# Changing a minibinder against FliW

A lone phenylalanine is the only aromatic residue in this site on the flagellar assembly protein FliW from Aciditerrimonas ferrireducens. The rest is mostly loop, rich in alanine, leucine and proline.

Target sequence: MPTVITPLARTGSPLAPGEPPAPPDAGGAGALAEVGIPPVLHFEHGLPGFPEARAFALEPLGPALAPFARLQSLDQPGLGFTVVPPGLLFPDYRVEVDEDWASRLGLRAAEDAEVLVLVTLRPGQAPTANLLGPLVVHRRTGQAGQVVQLDSGYGVAEPLVGASA

Starting 64-residue binder: NIFETKNEIVKKNEKKLLKLVEKNGLPEKEGDFKPYIIMDEDQDFYLFRVYLLNGKYRVTAAKL

Predicted complex (target, then binder):
Amino acid sequence: MPTVITPLARTGSPLAPGEPPAPPDAGGAGALAEVGIPPVLHFEHGLPGFPEARAFALEPLGPALAPFARLQSLDQPGLGFTVVPPGLLFPDYRVEVDEDWASRLGLRAAEDAEVLVLVTLRPGQAPTANLLGPLVVHRRTGQAGQVVQLDSGYGVAEPLVGASA
Amino acid sequence: NIFETKNEIVKKNEKKLLKLVEKNGLPEKEGDFKPYIIMDEDQDFYLFRVYLLNGKYRVTAAKL
């Protein structure tokens, strides 16, 4: 029976522990909610195309850019991705995790998991997100995998909701 | 215009931002925000966050 994850639509940022959010009216106001994803993620078999890149640091881009973060390989310097929790940008997005993936990631309930999506920002092109291949993360252990959403209708380059070129 | 702001990045991109707000809505709960991403005339991406604070909409901008 597949687990269905509703990505959190939080206003928070992936802040360092103990860091206060920026004030809302200072032209760089911070978010009020915390993402709750571990700072190091472990992909047992890497990512598709990068099977040897297994440990990644998840580094917030700062309070003014919440909830965007950098997913930086600890195994292959120079390999990294821009990621975002998708809930605020894709409010209807739902992620299915089958029993095999749930077992591999140690997920016992939907509440054990958080979701990140890969974002592409290229000059001259509208921003897109990979909704076909979300990153599913165990929120306590940091075990992670790219879980392809077969038969979902989602694409690898979905335009971000609330974005314009 | 619901964005009475002195932020020059917001002013420069106000037309695009208002179109996105019209299409995708405003935050509904006090203290929440909605994010918007706009590529400006120099092809730089900016994250705009529109907040509902004390019954008013306020906006911040930061370069991605």

All structures and outcomes here came from computer prediction, not from experiment. Each trial was compared with the parent sequence, the best design up to that point. Residues belong to the binder unless marked as the target's.

## Trial 1: F33A and Q43S

On the first strand, Phe33 lay against target Thr11 and Leu88. On the second, Gln43 touched target Pro123 and hydrogen-bonded to the backbone of target Gly124. Predicted binding was essentially unchanged, and the parent stayed. Ala33 only grazed target Leu88 and Ser43 had no lasting contact, so neither original side chain seemed essential in this pose.

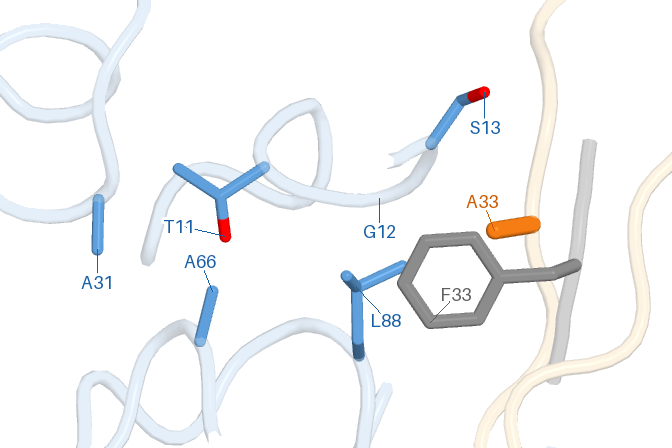
F33A near target Thr11 and Leu88, with the old side chain gray, the new one orange and target residues blue. Only one of the repeated predictions is pictured each time, with dashes for its possible hydrogen bonds; the text follows the consensus of the predictions, so the two can differ.

## Trial 2: Y36T and L64Y

Tyr36, on the first strand, rested on target Gly162, while the terminal Leu64 met target Leu65, Phe68 and Leu121. Predicted binding was much weaker, and the pair was dropped. No reliable pose emerged. Tyrosine may have been too bulky and polar for that hydrophobic cluster, though Y36T could also have been responsible.

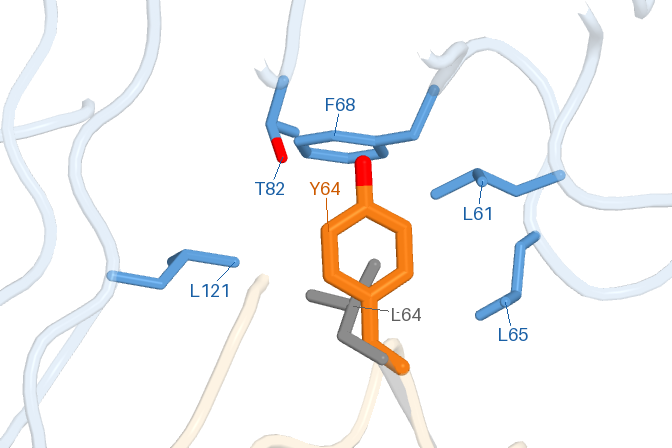
L64Y, overlaid on the parent's pose, near target Leu65, Phe68 and Leu121.

## Trial 3: L20I, F45E and A62V

The helix residue Leu20 touched target Gly162, Ala163 and Ser164. Phe45, on the second strand, met target Leu121, Arg122 and Pro127, and Ala62, on the third, met target Ala64 and Leu65. The variant was set aside with far weaker predicted binding and an uncertain placement. Burying a charge where an aromatic ring had packed was one plausible cost.

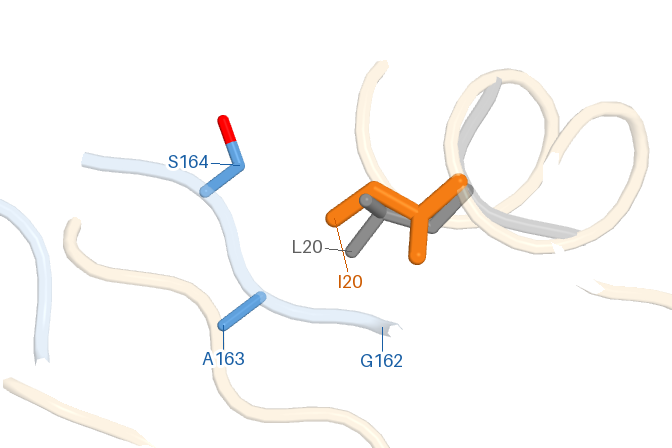
L20I, overlaid on the parent's pose, beside target Gly162, Ala163 and Ser164.

## Trial 4: I37M and K63I

Ile37, on the first strand, contacted target Phe68 and Ala163 and made backbone hydrogen bonds with target Gly162 and Ser164. Lys63, on the third, only brushed target Leu65. Predicted binding weakened, so neither change was kept. The pose was unresolved, but branched isoleucine favors strands and may have supported the backbone pairing better than methionine.

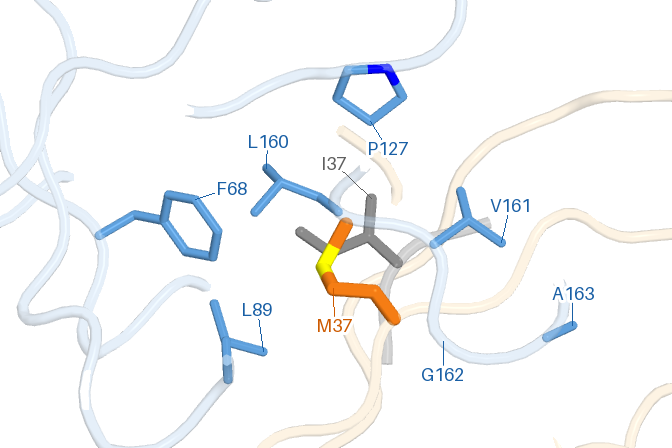
I37M among target Phe68, Leu89, Leu160 and Gly162.

## Trial 5: Q43K and F45Y

Gln43 again started beside target Pro123 and Gly124, and Phe45 against target Leu121, Arg122 and Pro127. Predicted binding was stronger, and this became the parent sequence.

The binder shifted. Lys43 made no lasting contact, but Tyr45 settled against target Gln125, Ala126, Pro127 and Val161. Ile37 gained target Leu89, Leu160 and Val161, while Leu20 and Phe33 gave up some packing. Better burial of Ile37 may explain the gain, which belonged to the changes jointly.

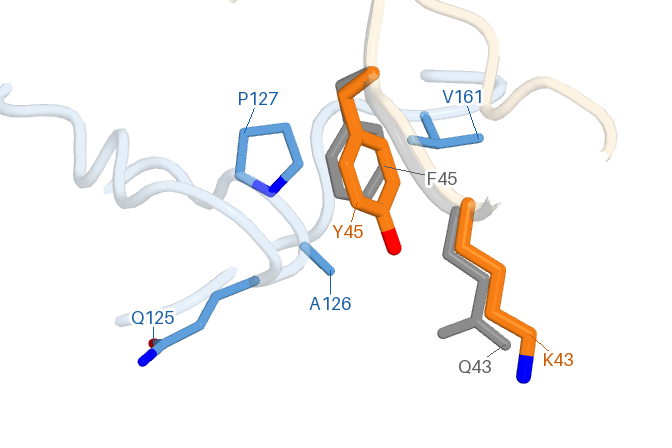
F45Y and Q43K, with the old binder overlaid on the new pose, near target Gln125, Ala126, Pro127 and Val161.

## Trial 6: K23R and F33S

Lys23, in the helix, had no regular partner. Phe33 now lay against target Thr11, Ala66 and Pro67, its backbone hydrogen-bonded to that threonine. Predicted binding became much weaker, and the parent stood. No dependable pose was found. Since alanine had been tolerated earlier, the ring may have mattered more after the shift, or serine's polarity or Arg23 was at fault.

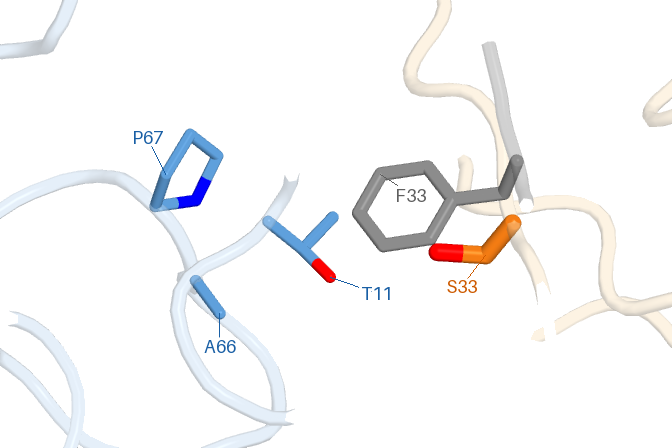
F33S beside target Thr11, Ala66 and Pro67.

## Trial 7: Y45W, R49V and Y51V

All three positions lay on the second strand. Tyr45 occupied the patch around target Pro127, Arg49 touched target Ala64 and hydrogen-bonded to the backbone of target Pro63 and Ala66, and Tyr51 had no steady partner. Far weaker predicted binding ruled the set out, and the pose was uncertain. Tryptophan may have crowded its patch, and valine cannot supply arginine's side-chain hydrogen bonds.

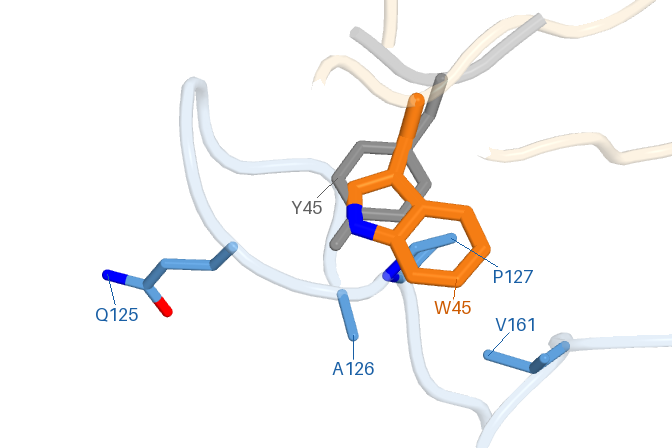
Y45W near target Gln125, Ala126, Pro127 and Val161.

## Trial 8: F33W, I37L and L47F

Phe33 lay by target Thr11 and Pro67, Ile37 among target Phe68, Leu89, Leu160 and Val161, and Leu47, on the second strand, against target Leu65 and Phe68. Predicted binding was again much weaker, and the changes were discarded. The binder could not be placed reliably. All three replacements were hydrophobic, suggesting that size and shape also mattered.

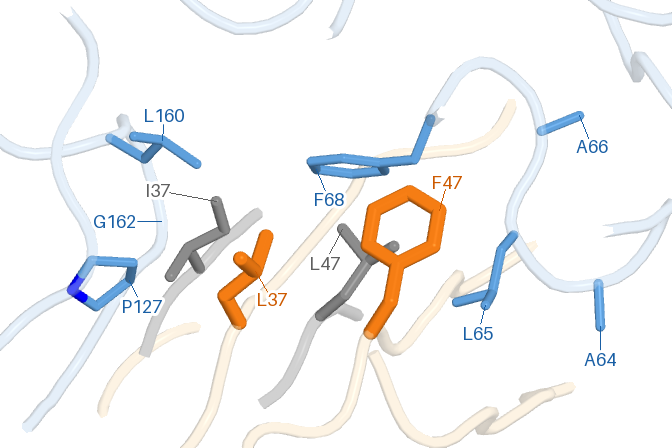
I37L and L47F near target Leu65, Phe68 and Leu160.

## Trial 9: P35M and Y51F

Pro35, on the first strand, touched target Leu88 and Leu89, whereas Tyr51 had no consistent contact. Stronger predicted binding carried both changes forward. Met35 kept the leucines and reached target Pro67, and Phe51 met target Pro17. Either new nonpolar contact could have helped. Replacing proline also frees a backbone NH for hydrogen bonding.

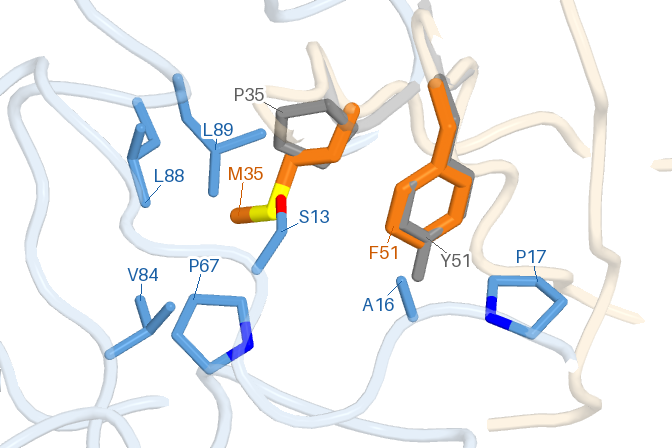
P35M and Y51F with target Pro17, Pro67, Leu88 and Leu89.

## Trial 10: R49H and L53Y

Arg49 hydrogen-bonded to the backbone of target Pro63 and Ala66, and Leu53, farther along its strand, touched target Ala16. Predicted binding was weaker, leaving the parent in place. His49 kept the bond to target Ala66 but lost that to Pro63. Tyr53 spread over target Leu15, Ala16 and Pro21, but Ile37 lost its backbone pairing with target Gly162. The added peripheral packing apparently did not repay these losses.

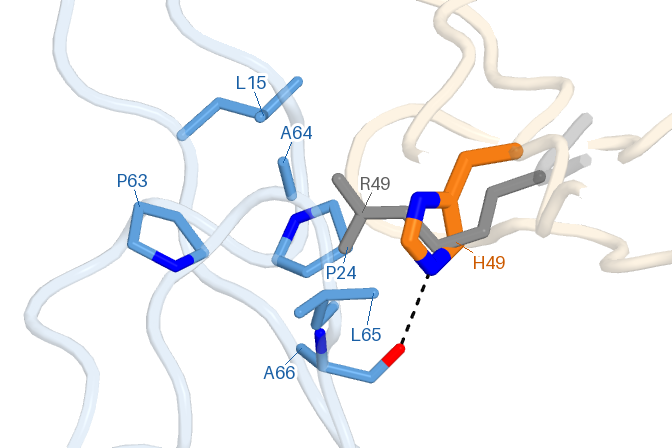
R49H beside target Pro63, Ala64 and Ala66.

## Trial 11: K34F and R49I

Lys34, on the first strand, grazed target Ala165, and Arg49 held the backbone of the loop around target Ala64. The pair gave much weaker predicted binding and was dropped. No trustworthy pose remained. Isoleucine, like valine, offers no side-chain donor to that loop, although Phe34 may have contributed.

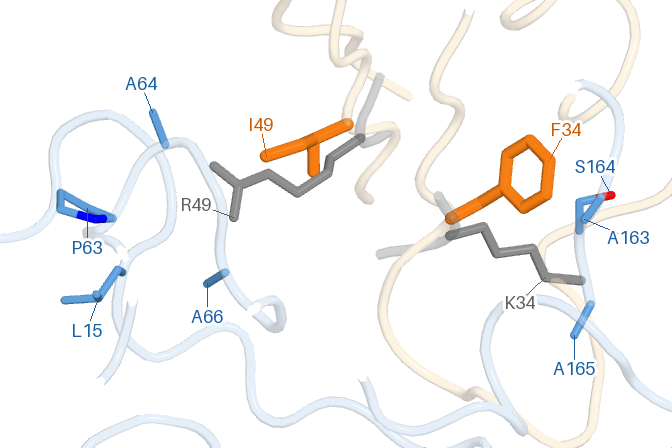
R49I and K34F, overlaid on the parent's pose, near target Pro63, Ala66 and Ala165.

## Trial 12: D32R, F33Y and R49Q

Asp32, on the first strand, brushed target Thr11, Phe33 met target Thr11 and Pro67, and Arg49 bonded to target Pro63 and Ala66. Predicted binding was far weaker, and none was retained. Arg32 lay against target Arg10, bringing like charges together. Tyr33 traded target Pro67 for Pro14, and Gln49 kept only the bond to target Ala66. Both repulsion and lost contacts were plausible causes.

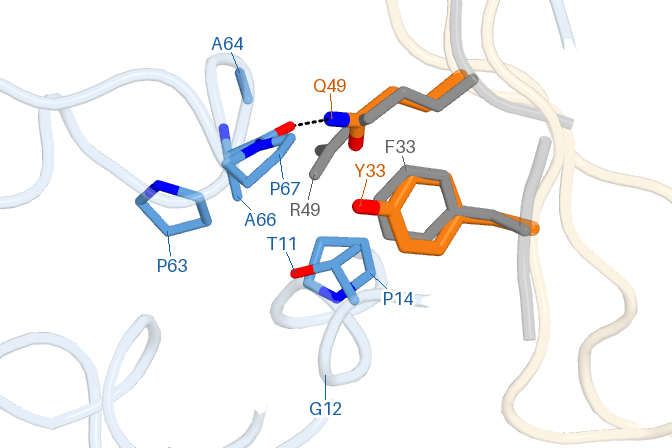
F33Y and R49Q near target Thr11, Pro14, Ala66 and Pro67.

## Trial 13: L20R and L47Y

Leu20 rested on target Gly162, and Leu47 on target Leu65 and Phe68. The parent prevailed, as the variant's predicted binding was much weaker. Arg20 only skimmed the target. Tyr47 kept its neighbors and hydrogen-bonded to the backbone of target Ala66, but Arg49 lost its own bond there, and Ile37 lost target Leu89. The larger ring may have displaced useful contacts.

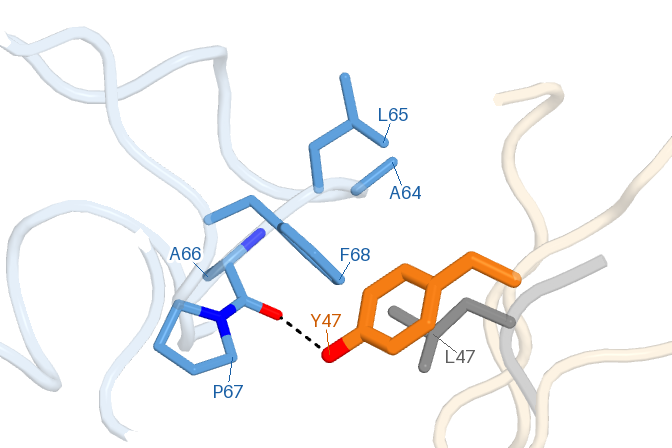
L47Y beside target Leu65, Ala66 and Phe68.

## Trial 14: N7S, M39E and A62G

Asn7, in a loop, had no steady contact. Met39, on the first strand, grazed target Val161, and Ala62 touched target Ala64 and Leu65. Predicted binding strengthened, making this the parent sequence.

Ser7 and Glu39 added no contacts, and Gly62 only brushed the target. Elsewhere, Leu64 regained target Leu65 and Phe68, and Asp32 formed a salt bridge with target Arg10, though Arg49 released target Pro63. Removing a methyl group at position 62 may have let the binder settle closer, but that change was not tested alone.

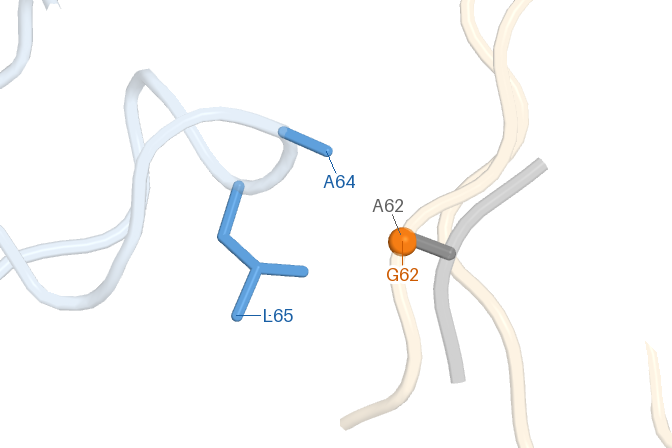
A62G beside target Ala64 and Leu65.

## Trial 15: D32V and R58K

Asp32 was paired with target Arg10, while Arg58, on the third strand, had no regular partner. Predicted binding turned much weaker, and the pair was rejected. Neither new residue made steady contact, the pose shifted, and Met35 lost a backbone hydrogen bond to target Ser164. Removing the salt bridge may have loosened this edge.

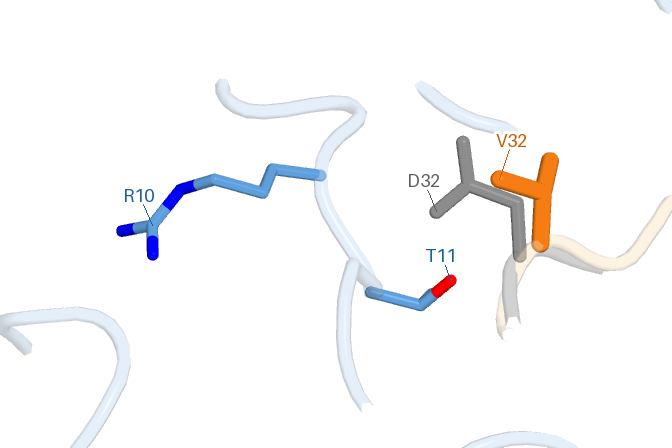
D32V near target Arg10 and Thr11.

## Trial 16: N1S, D32V and R58K

The same changes to the salt-bridged Asp32 and the unengaged Arg58 were joined by one at Asn1, which had no lasting target contact. Predicted binding was weaker than the parent's, so these were not kept. Val32 grazed target Thr11, and the salt bridge and Met35's bond were again missing. The loss was smaller with Ser1, although it made no contact that would explain this.

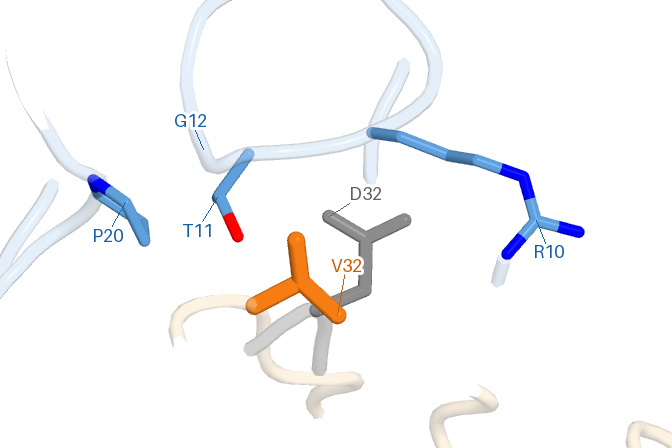
D32V with target Arg10, Thr11 and Gly12.

## Trial 17: N1S and L53I

Neither Asn1 nor Leu53 steadily touched the target in this parent. The variant showed stronger predicted binding and became the parent sequence. Ser1 and Ile53 also lacked steady contacts, leaving the gain unexplained by the interface. Isoleucine's preference for strands may have helped the fold.

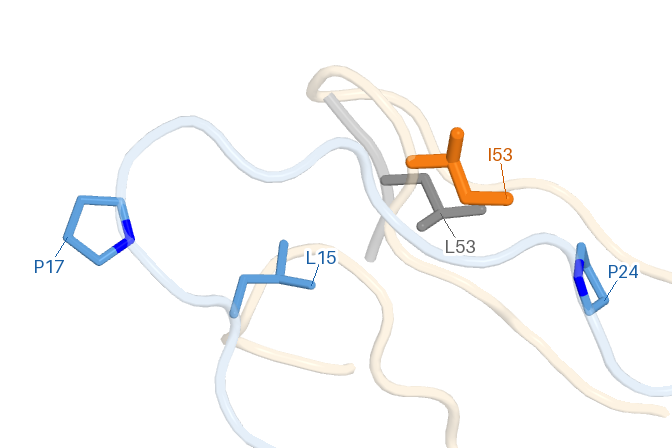
L53I near target Leu15, Pro17 and Pro24.

## Trial 18: Y36E and E39K

Tyr36 lay against target Ser164, and Glu39 brushed target Val161. Predicted binding was far weaker, and the parent was retained. Glu36 scarcely reached the serine, and Lys39 had no steady contact. Met35's backbone bond disappeared, as did packing by Leu20 on target Gly162 and Ile37 on target Leu89. Losing the ring may have unsettled the strand, though the charge reversal could also have mattered.

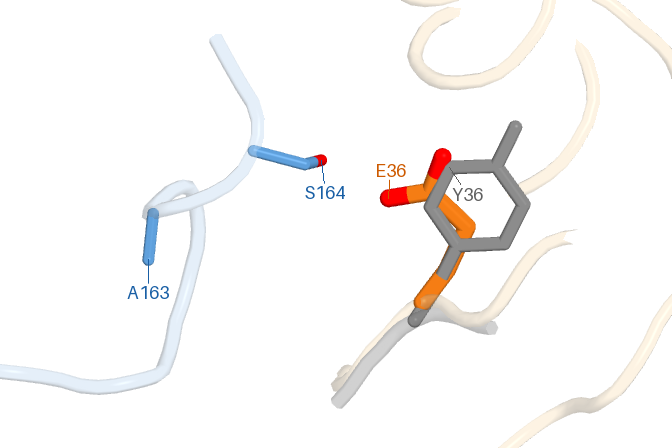
Y36E beside target Ala163 and Ser164.

## The resulting design

The best design came from trial 17 and carried N1S, N7S, P35M, M39E, Q43K, F45Y, Y51F, L53I and A62G. Its predicted binding was much stronger than the starting binder's, with a confidently modelled interface.

Final sequence: SIFETKSEIVKKNEKKLLKLVEKNGLPEKEGDFKMYIIEDEDKDYYLFRVFLINGKYRVTAGKL

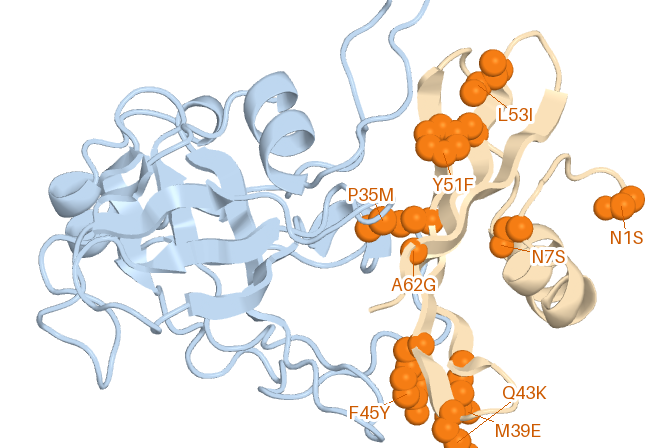
The final complex, with the target pale blue, the binder pale orange and side chains that differ from the start as orange spheres.

## What this target wants

The predictions favor a binder strand whose backbone pairs with target Gly162 and Ser164, with hydrophobic side chains of suitable shape alongside. Ile37 sat among target Phe68, Leu89, Leu160 and Val161, and Met35 reached target Pro67, Leu88 and Leu89. Leucines at 47 and 64 covered target Leu65 and Phe68, and Leu20 rested on target Gly162.

Around this center, the predictions favor single aromatic rings: Phe33 by target Pro67, Tyr36 on target Ser164 and Tyr45 on target Pro127. They also favor arginine at 49, bonding to the backbone of target Ala66, and a small residue at 62. Aspartate appears preferable at 32, near target Arg10, although that salt bridge was not a steady feature of the final model.

Changes came in groups, so the cautions are inferences. The predictions disfavor larger rings at 33, aromatics at 47 or 64, tryptophan at 45, charges at 20, 36 or 45, and replacement of Ile37 or Arg49.